# Mutating a minibinder against a DUF4369 domain-containing protein

The target is a DUF4369 domain-containing protein from Bacteroidota.

Target sequence: MKKTLAILLFTFIAAISFAQTDSIRGKQFQLKGKIINQIQLTPHCGVVAWGTVIEFQIISFSDTSYKNDSIGVIFTCPEFYKNNFFEIGATYTLKVADENQANFGWAIPNESLLSKYNLKKKLWVMKADKQQ

Starting binder sequence: SLAGFVALLKEVVAAARELIKNEPEKAAPILERTFAILAKDFNRYHKALNSKEELSDEERELREQMVQNIAQLQALVDQALANQ

Co-folded model of the target and the binder:
Amino acid sequence: MKKTLAILLFTFIAAISFAQTDSIRGKQFQLKGKIINQIQLTPHCGVVAWGTVIEFQIISFSDTSYKNDSIGVIFTCPEFYKNNFFEIGATYTLKVADENQANFGWAIPNESLLSKYNLKKKLWVMKADKQQ
Amino acid sequence: SLAGFVALLKEVVAAARELIKNEPEKAAPILERTFAILAKDFNRYHKALNSKEELSDEERELREQMVQNIAQLQALVDQALANQ
Repeated sequence: MKKTLAILLFTFIAAISFAQTDSIRGKQFQLKGKIINQIQLTPHCGVVAWGTVIEFQIISFSDTSYKNDSIGVIFTCPEFYKNNFFEIGATYTLKVADENQANFGWAIPNESLLSKYNLKKKLWVMKADKQQ
Repeated sequence: SLAGFVALLKEVVAAARELIKNEPEKAAPILERTFAILAKDFNRYHKALNSKEELSDEERELREQMVQNIAQLQALVDQALANQ
């Protein structure tokens, strides 16, 4: 019946759309922490793809193998966040991945900060929610 | 060369600050064009450095300086454009 075929086609299109949102590379972790130290913002992403390291005092971290009490993580295109989103001492809940999701490298002016933390892999922020 | 490009970036950043100070009405179009040229070269060097398995200590330092100076130049372009 033509109605049954149309319903199947619509369902198939919807399923394809949802599947596209599940392709995140690498392991993902939850991180809750407070921003510490200085925050270095970047220019707008465009011809150059910018990232910045932001340092956190850990409140909770789902990677139980990580033993330090602080950590640096990479935010890509930090200018896409709201004005005043990044504040020293504010608390955030982050989803992070241990792989860069882009097919290109990011220009990170403060990348050397990561050497403080003895990371096995760089951590990339996928989602950030600021606690009110 | 990488070292030569980094030296050039430092000189251009210094010149851009002087241009904004001394000739603000001319700064935006000049700096915008200059950045477009240098960002293309930056992306070429940055891609080449990122493709290497290891960088020497000198290469690490030059990459850091290159990234910091192109960031300063882009911020100056954005400043000049915003002031128009």

All structures and binding outcomes here are computed predictions, with no experiment behind them.

## 1. L38I

The binder's L38, in helix 2, makes no consistent contact with the target. The binder with L38I is predicted to be a weaker hit than the starting design. The mutant cannot be placed reliably on the target. Isoleucine branches close to the backbone, so it may disturb the binder's own helix packing.

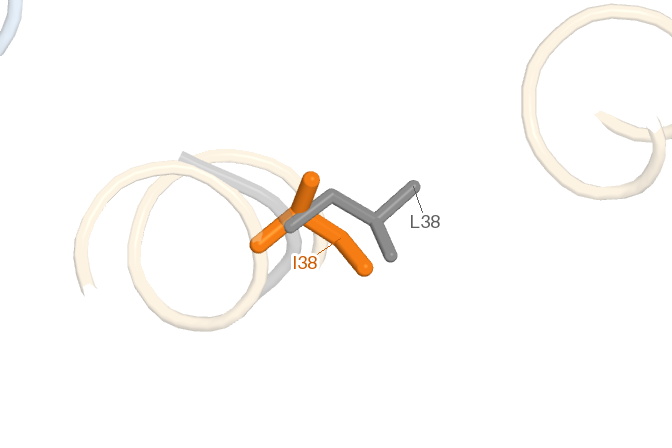
L38I, with the old side chain gray and the new one orange; target residues, blue in other close-ups, are too distant to appear. Throughout, dashed lines are the polar contacts of just the one model drawn; only those that persist from model to model count as bonds in the text.

## 2. I70K

I70, in binder helix 3, rests against the target's W50. Variant I70K has far lower predicted affinity than the best design so far. No dependable bound arrangement emerges, probably because a charged lysine is a poor substitute for a hydrophobic side chain covering the tryptophan ring.

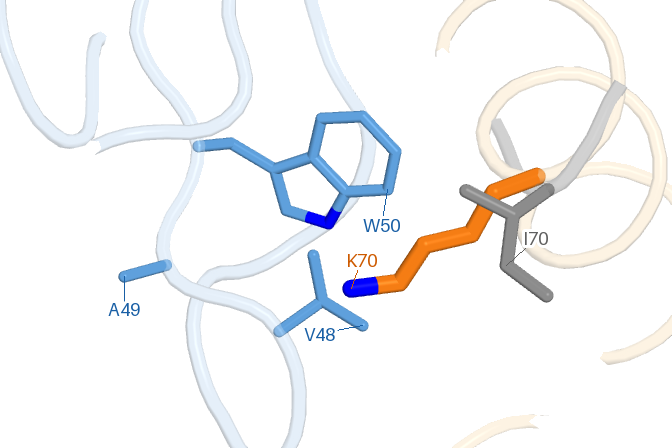
I70K laid onto the earlier design's pose, with target residues V48, A49 and W50.

## 3. A71S

The binder's neighboring A71 also lies against target W50. Relative to the best design so far, A71S is predicted to make a much poorer binder. Its position on the target becomes uncertain. Serine adds only a hydroxyl, but burying that group without a hydrogen-bond partner could be costly.

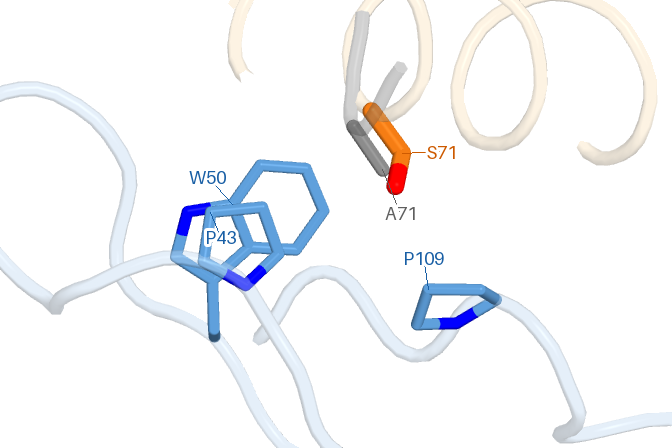
A71S with target residues P43, W50 and P109.

## 4. Q68K

Q68, in binder helix 3, only grazes the target's P109. The binder with Q68K is a weaker predicted hit than the best design so far. There is no trustworthy complex to inspect, though a positive charge may be unwelcome beside the nonpolar proline ring.

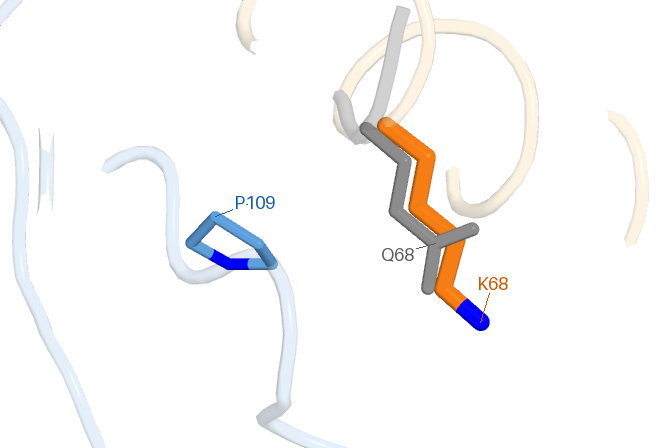
Q68K with target residue P109.

## 5. Q68I

The same glutamine at the edge of target P109 now becomes isoleucine. Variant Q68I has similar predicted affinity to the best design so far. Isoleucine settles against P109, so the site appears to tolerate a hydrophobic group without rewarding it. The binder keeps Q68.

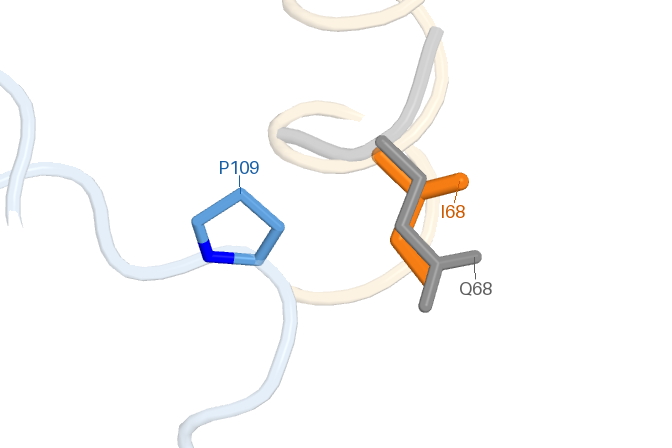
Q68I with target residue P109.

## 6. A71E

This mutant returns to binder A71, which touches target W50. Relative to the best design so far, A71E is expected to make a far poorer binder. No convincing docked structure results. Serine and glutamate differ in size and charge, yet both fare badly, suggesting that this spot needs something small and nonpolar.

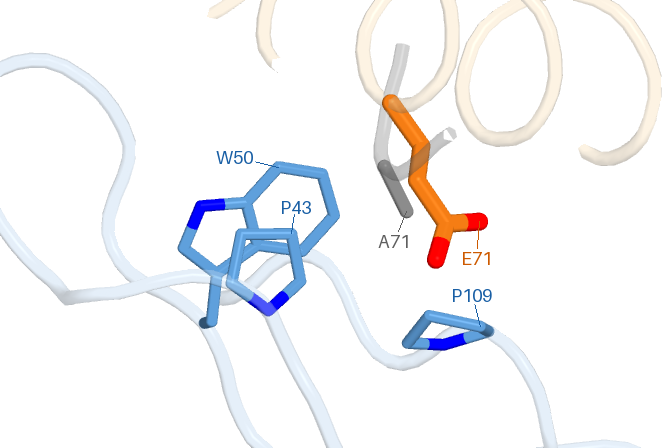
A71E with target residues P43, W50 and P109.

## 7. R63K

R63, in binder helix 3, has no stable contact with the target. The binder with R63K is predicted to be a stronger hit and becomes the best design so far. Lysine makes no stable contact either, although binder D78, far along the helix, gains a hydrogen bond to target H44. The contacts at position 63 do not explain the improvement.

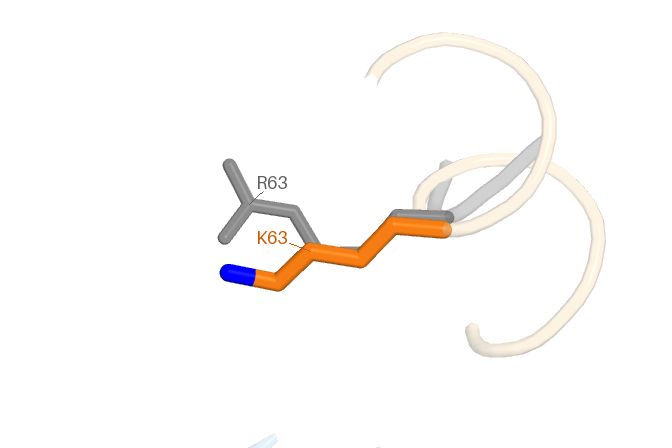
R63K, with no target residue near enough to be drawn.

## 8. D78A

Alanine replaces binder D78, which now hydrogen-bonds to target H44. Variant D78A has about the same predicted affinity as the best design so far. Alanine loses steady contact with the target, so the aspartate's bond probably contributes little and is unlikely to account for the effect of R63K. The mutation is not kept.

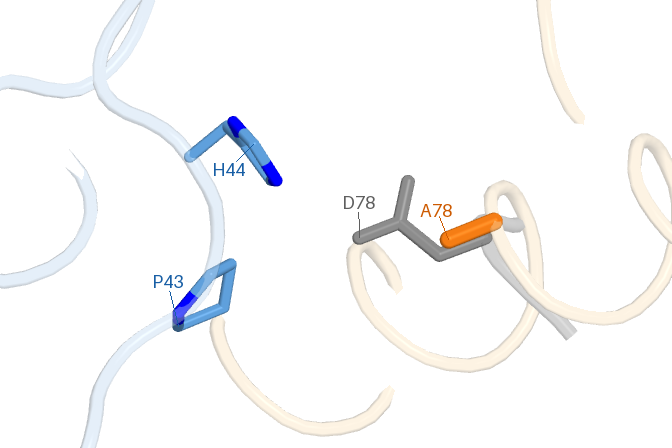
D78A with target residues P43 and H44.

## 9. D78E

Binder D78, the partner of target H44, is next lengthened by one methylene group. Relative to the best design so far, D78E is predicted to make a far better binder, and it is carried forward with R63K. Glutamate lies against target P43 and H44 and hydrogen-bonds to both the backbone and side chain of H44. Since the charge is unchanged, extra reach is the likely advantage.

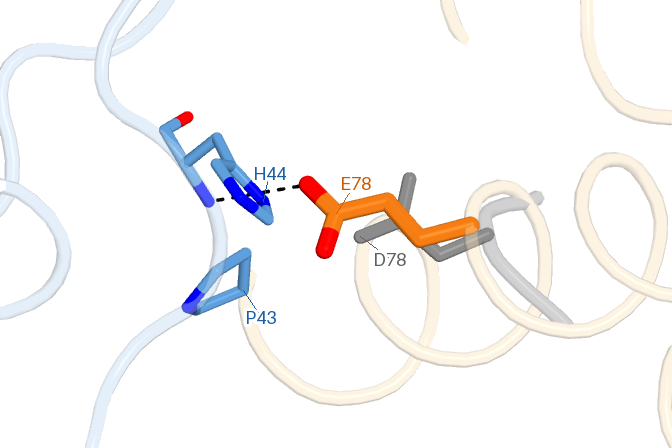
D78E with target residues P43 and H44.

## 10. K63Y

In the updated design, binder K63 just brushes target E111. The binder with K63Y is a weaker predicted hit than the best design so far. Tyrosine only skims target W106 and E111, but contacts shift elsewhere. Binder H46 gains packing against target G105 and a hydrogen bond to the W106 backbone while leaving A107. Binder E64 loses its bond to target S112, and binder V67 leaves target I108. The bulky ring may nudge the helices into a less favorable fit, so K63 stays.

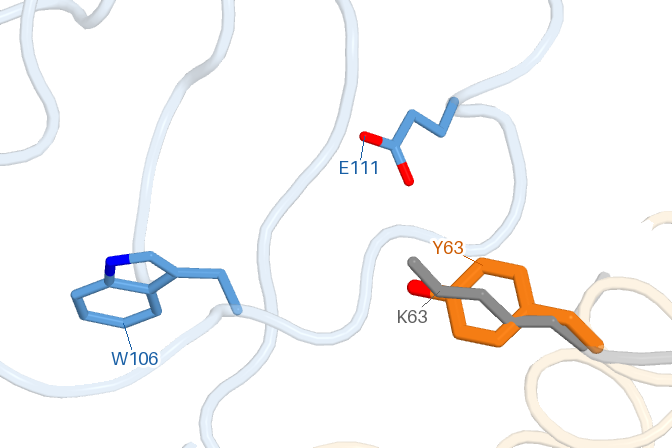
K63Y with target residues W106 and E111.

## 11. F42W

F42, in binder helix 2, sits against the target's V48 and A107. Variant F42W has much lower predicted affinity than the best design so far. How it would sit on the target is unresolved. Phenylalanine spans two loop segments, and the larger tryptophan probably does not fit the same space.

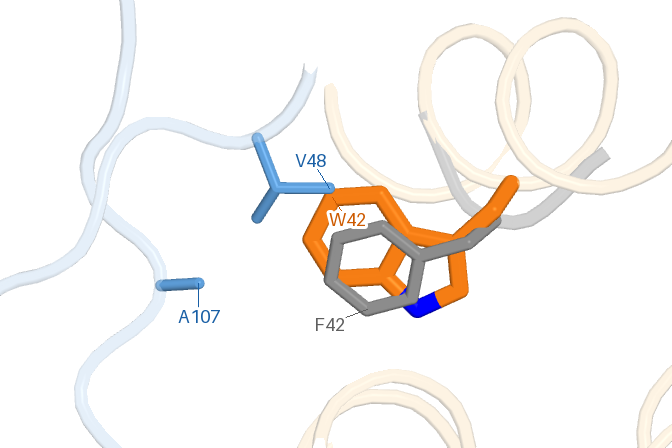
F42W with target residues V48 and A107.

## 12. N43D

The binder's N43, in helix 2, hydrogen-bonds to the backbone of target V47. Relative to the best design so far, N43D is predicted to make an equivalent binder. The contact disappears, plausibly because aspartate lacks asparagine's amide donor. The bond seems dispensable, though N43 is retained.

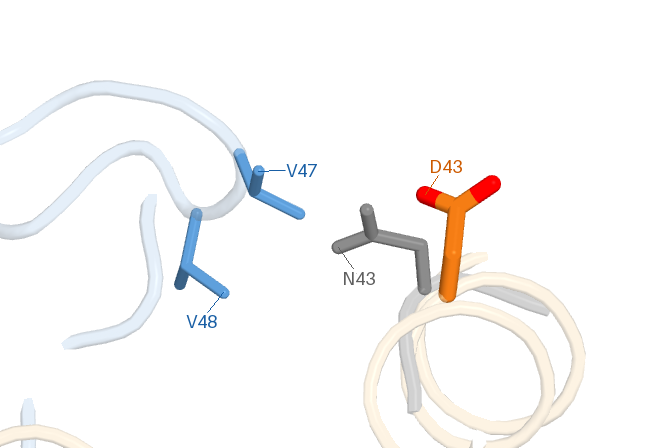
N43D with target residues V47 and V48.

## 13. A39F

A39, one turn earlier in binder helix 2, nestles against target V47. The binder with A39F is predicted to be a far weaker hit than the best design so far. It finds no reliable placement, likely because a phenyl ring in space suited to a methyl group holds the helix away from the target.

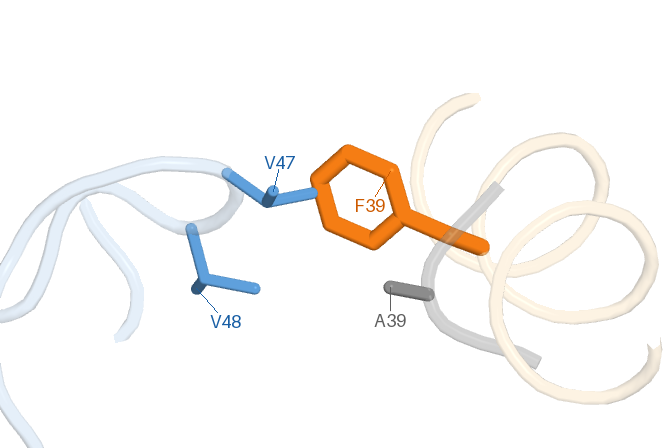
A39F with target residues V47 and V48.

## 14. A75F

A75, in binder helix 3, makes only glancing contact with target P43. Variant A75F has higher predicted affinity than the best design so far, and the mutation joins R63K and D78E. The ring spreads across target L41, T42 and P43, and binder H46 gains contact with target G105. Compare A39F: that alanine is already snug against the target, whereas this one apparently has room beside it to fill.

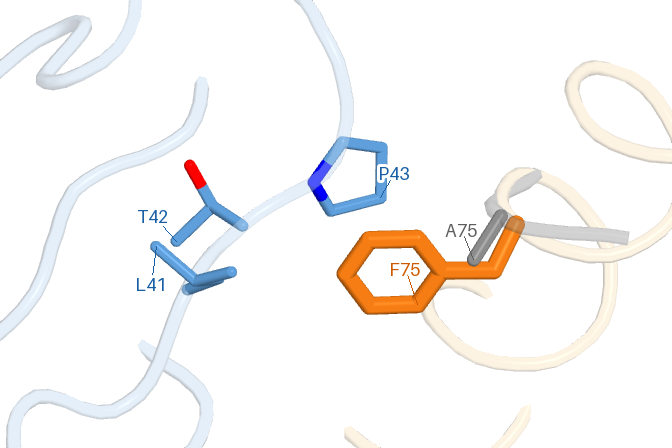
A75F with target residues L41, T42 and P43.

## 15. E78K

Binder E78 rests on target P43 and H44 and hydrogen-bonds to the histidine's backbone and side chain. Relative to the best design so far, E78K is expected to make a poorer binder. Lysine holds none of these contacts. It is long, but its charged amine cannot accept hydrogen bonds, which suggests that reach helps only with a suitable end group. E78 stays.

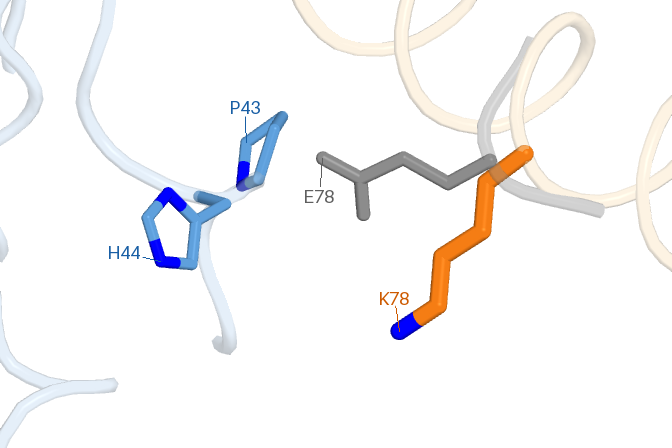
E78K with target residues P43 and H44.

## 16. E64Q

E64, in binder helix 3, hydrogen-bonds to target S112. The binder with E64Q is predicted to be a comparable hit to the best design so far. Glutamine merely grazes S112, so neither the bond nor the charge appears essential. The mutation is not carried forward.

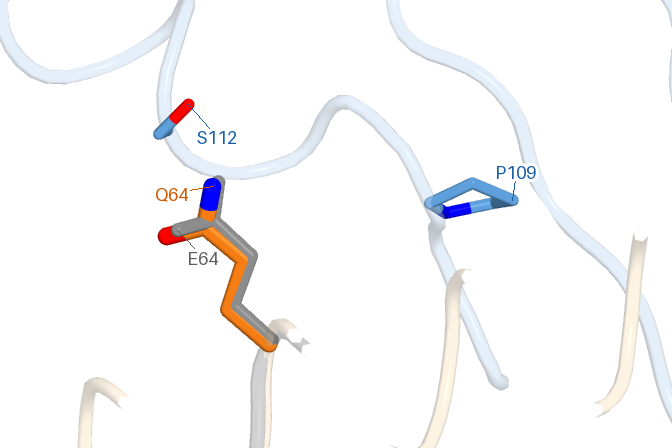
E64Q with target residues P109 and S112.

## What this target wants from a binder

The best design overall combines R63K, A75F and D78E. It has a confidently modelled interface and is predicted to bind far better than the start.

Final binder sequence: SLAGFVALLKEVVAAARELIKNEPEKAAPILERTFAILAKDFNRYHKALNSKEELSDEERELKEQMVQNIAQLQFLVEQALANQ

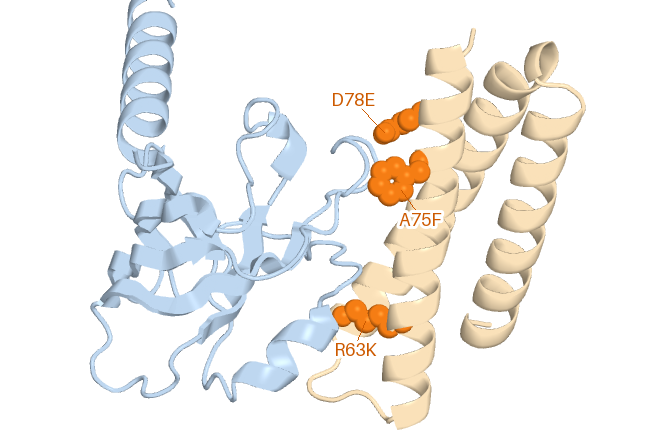
The final complex, with the target pale blue, the binder pale orange and side chains that differ from the start as orange spheres.

The predictions favor a closely fitted, largely nonpolar face on binder helices 2 and 3, laid across the target's loops. Binder F35, A39 and F42 cover target V47 and V48, while binder I70 and A71 meet target W50. Binder H46, V67 and Q68 line the target from G105 to P109, and binder Q74 hydrogen-bonds to target W50 and the H44 backbone. The binder's F35, H46, V67 and Q74 are never mutated, so their importance is inferred from contacts alone.

Within this face, the predictions favor alanine at binder positions 39 and 71, phenylalanine at 42 and isoleucine at 70. Toward the end of helix 3, they favor an aromatic ring at 75 to cover target L41 through P43, and glutamate at 78 to reach target H44. Leucine at binder position 38 and lysine at 63 are also preferred, for reasons that direct contacts do not reveal.

The changes to avoid, by these predictions, are added bulk at binder positions 39 and 42, polar or charged groups at 70 and 71, and lysine at 68 or 78. The hydrogen bonds from binder N43 and E64 appear optional, since either can be lost with little change in predicted binding.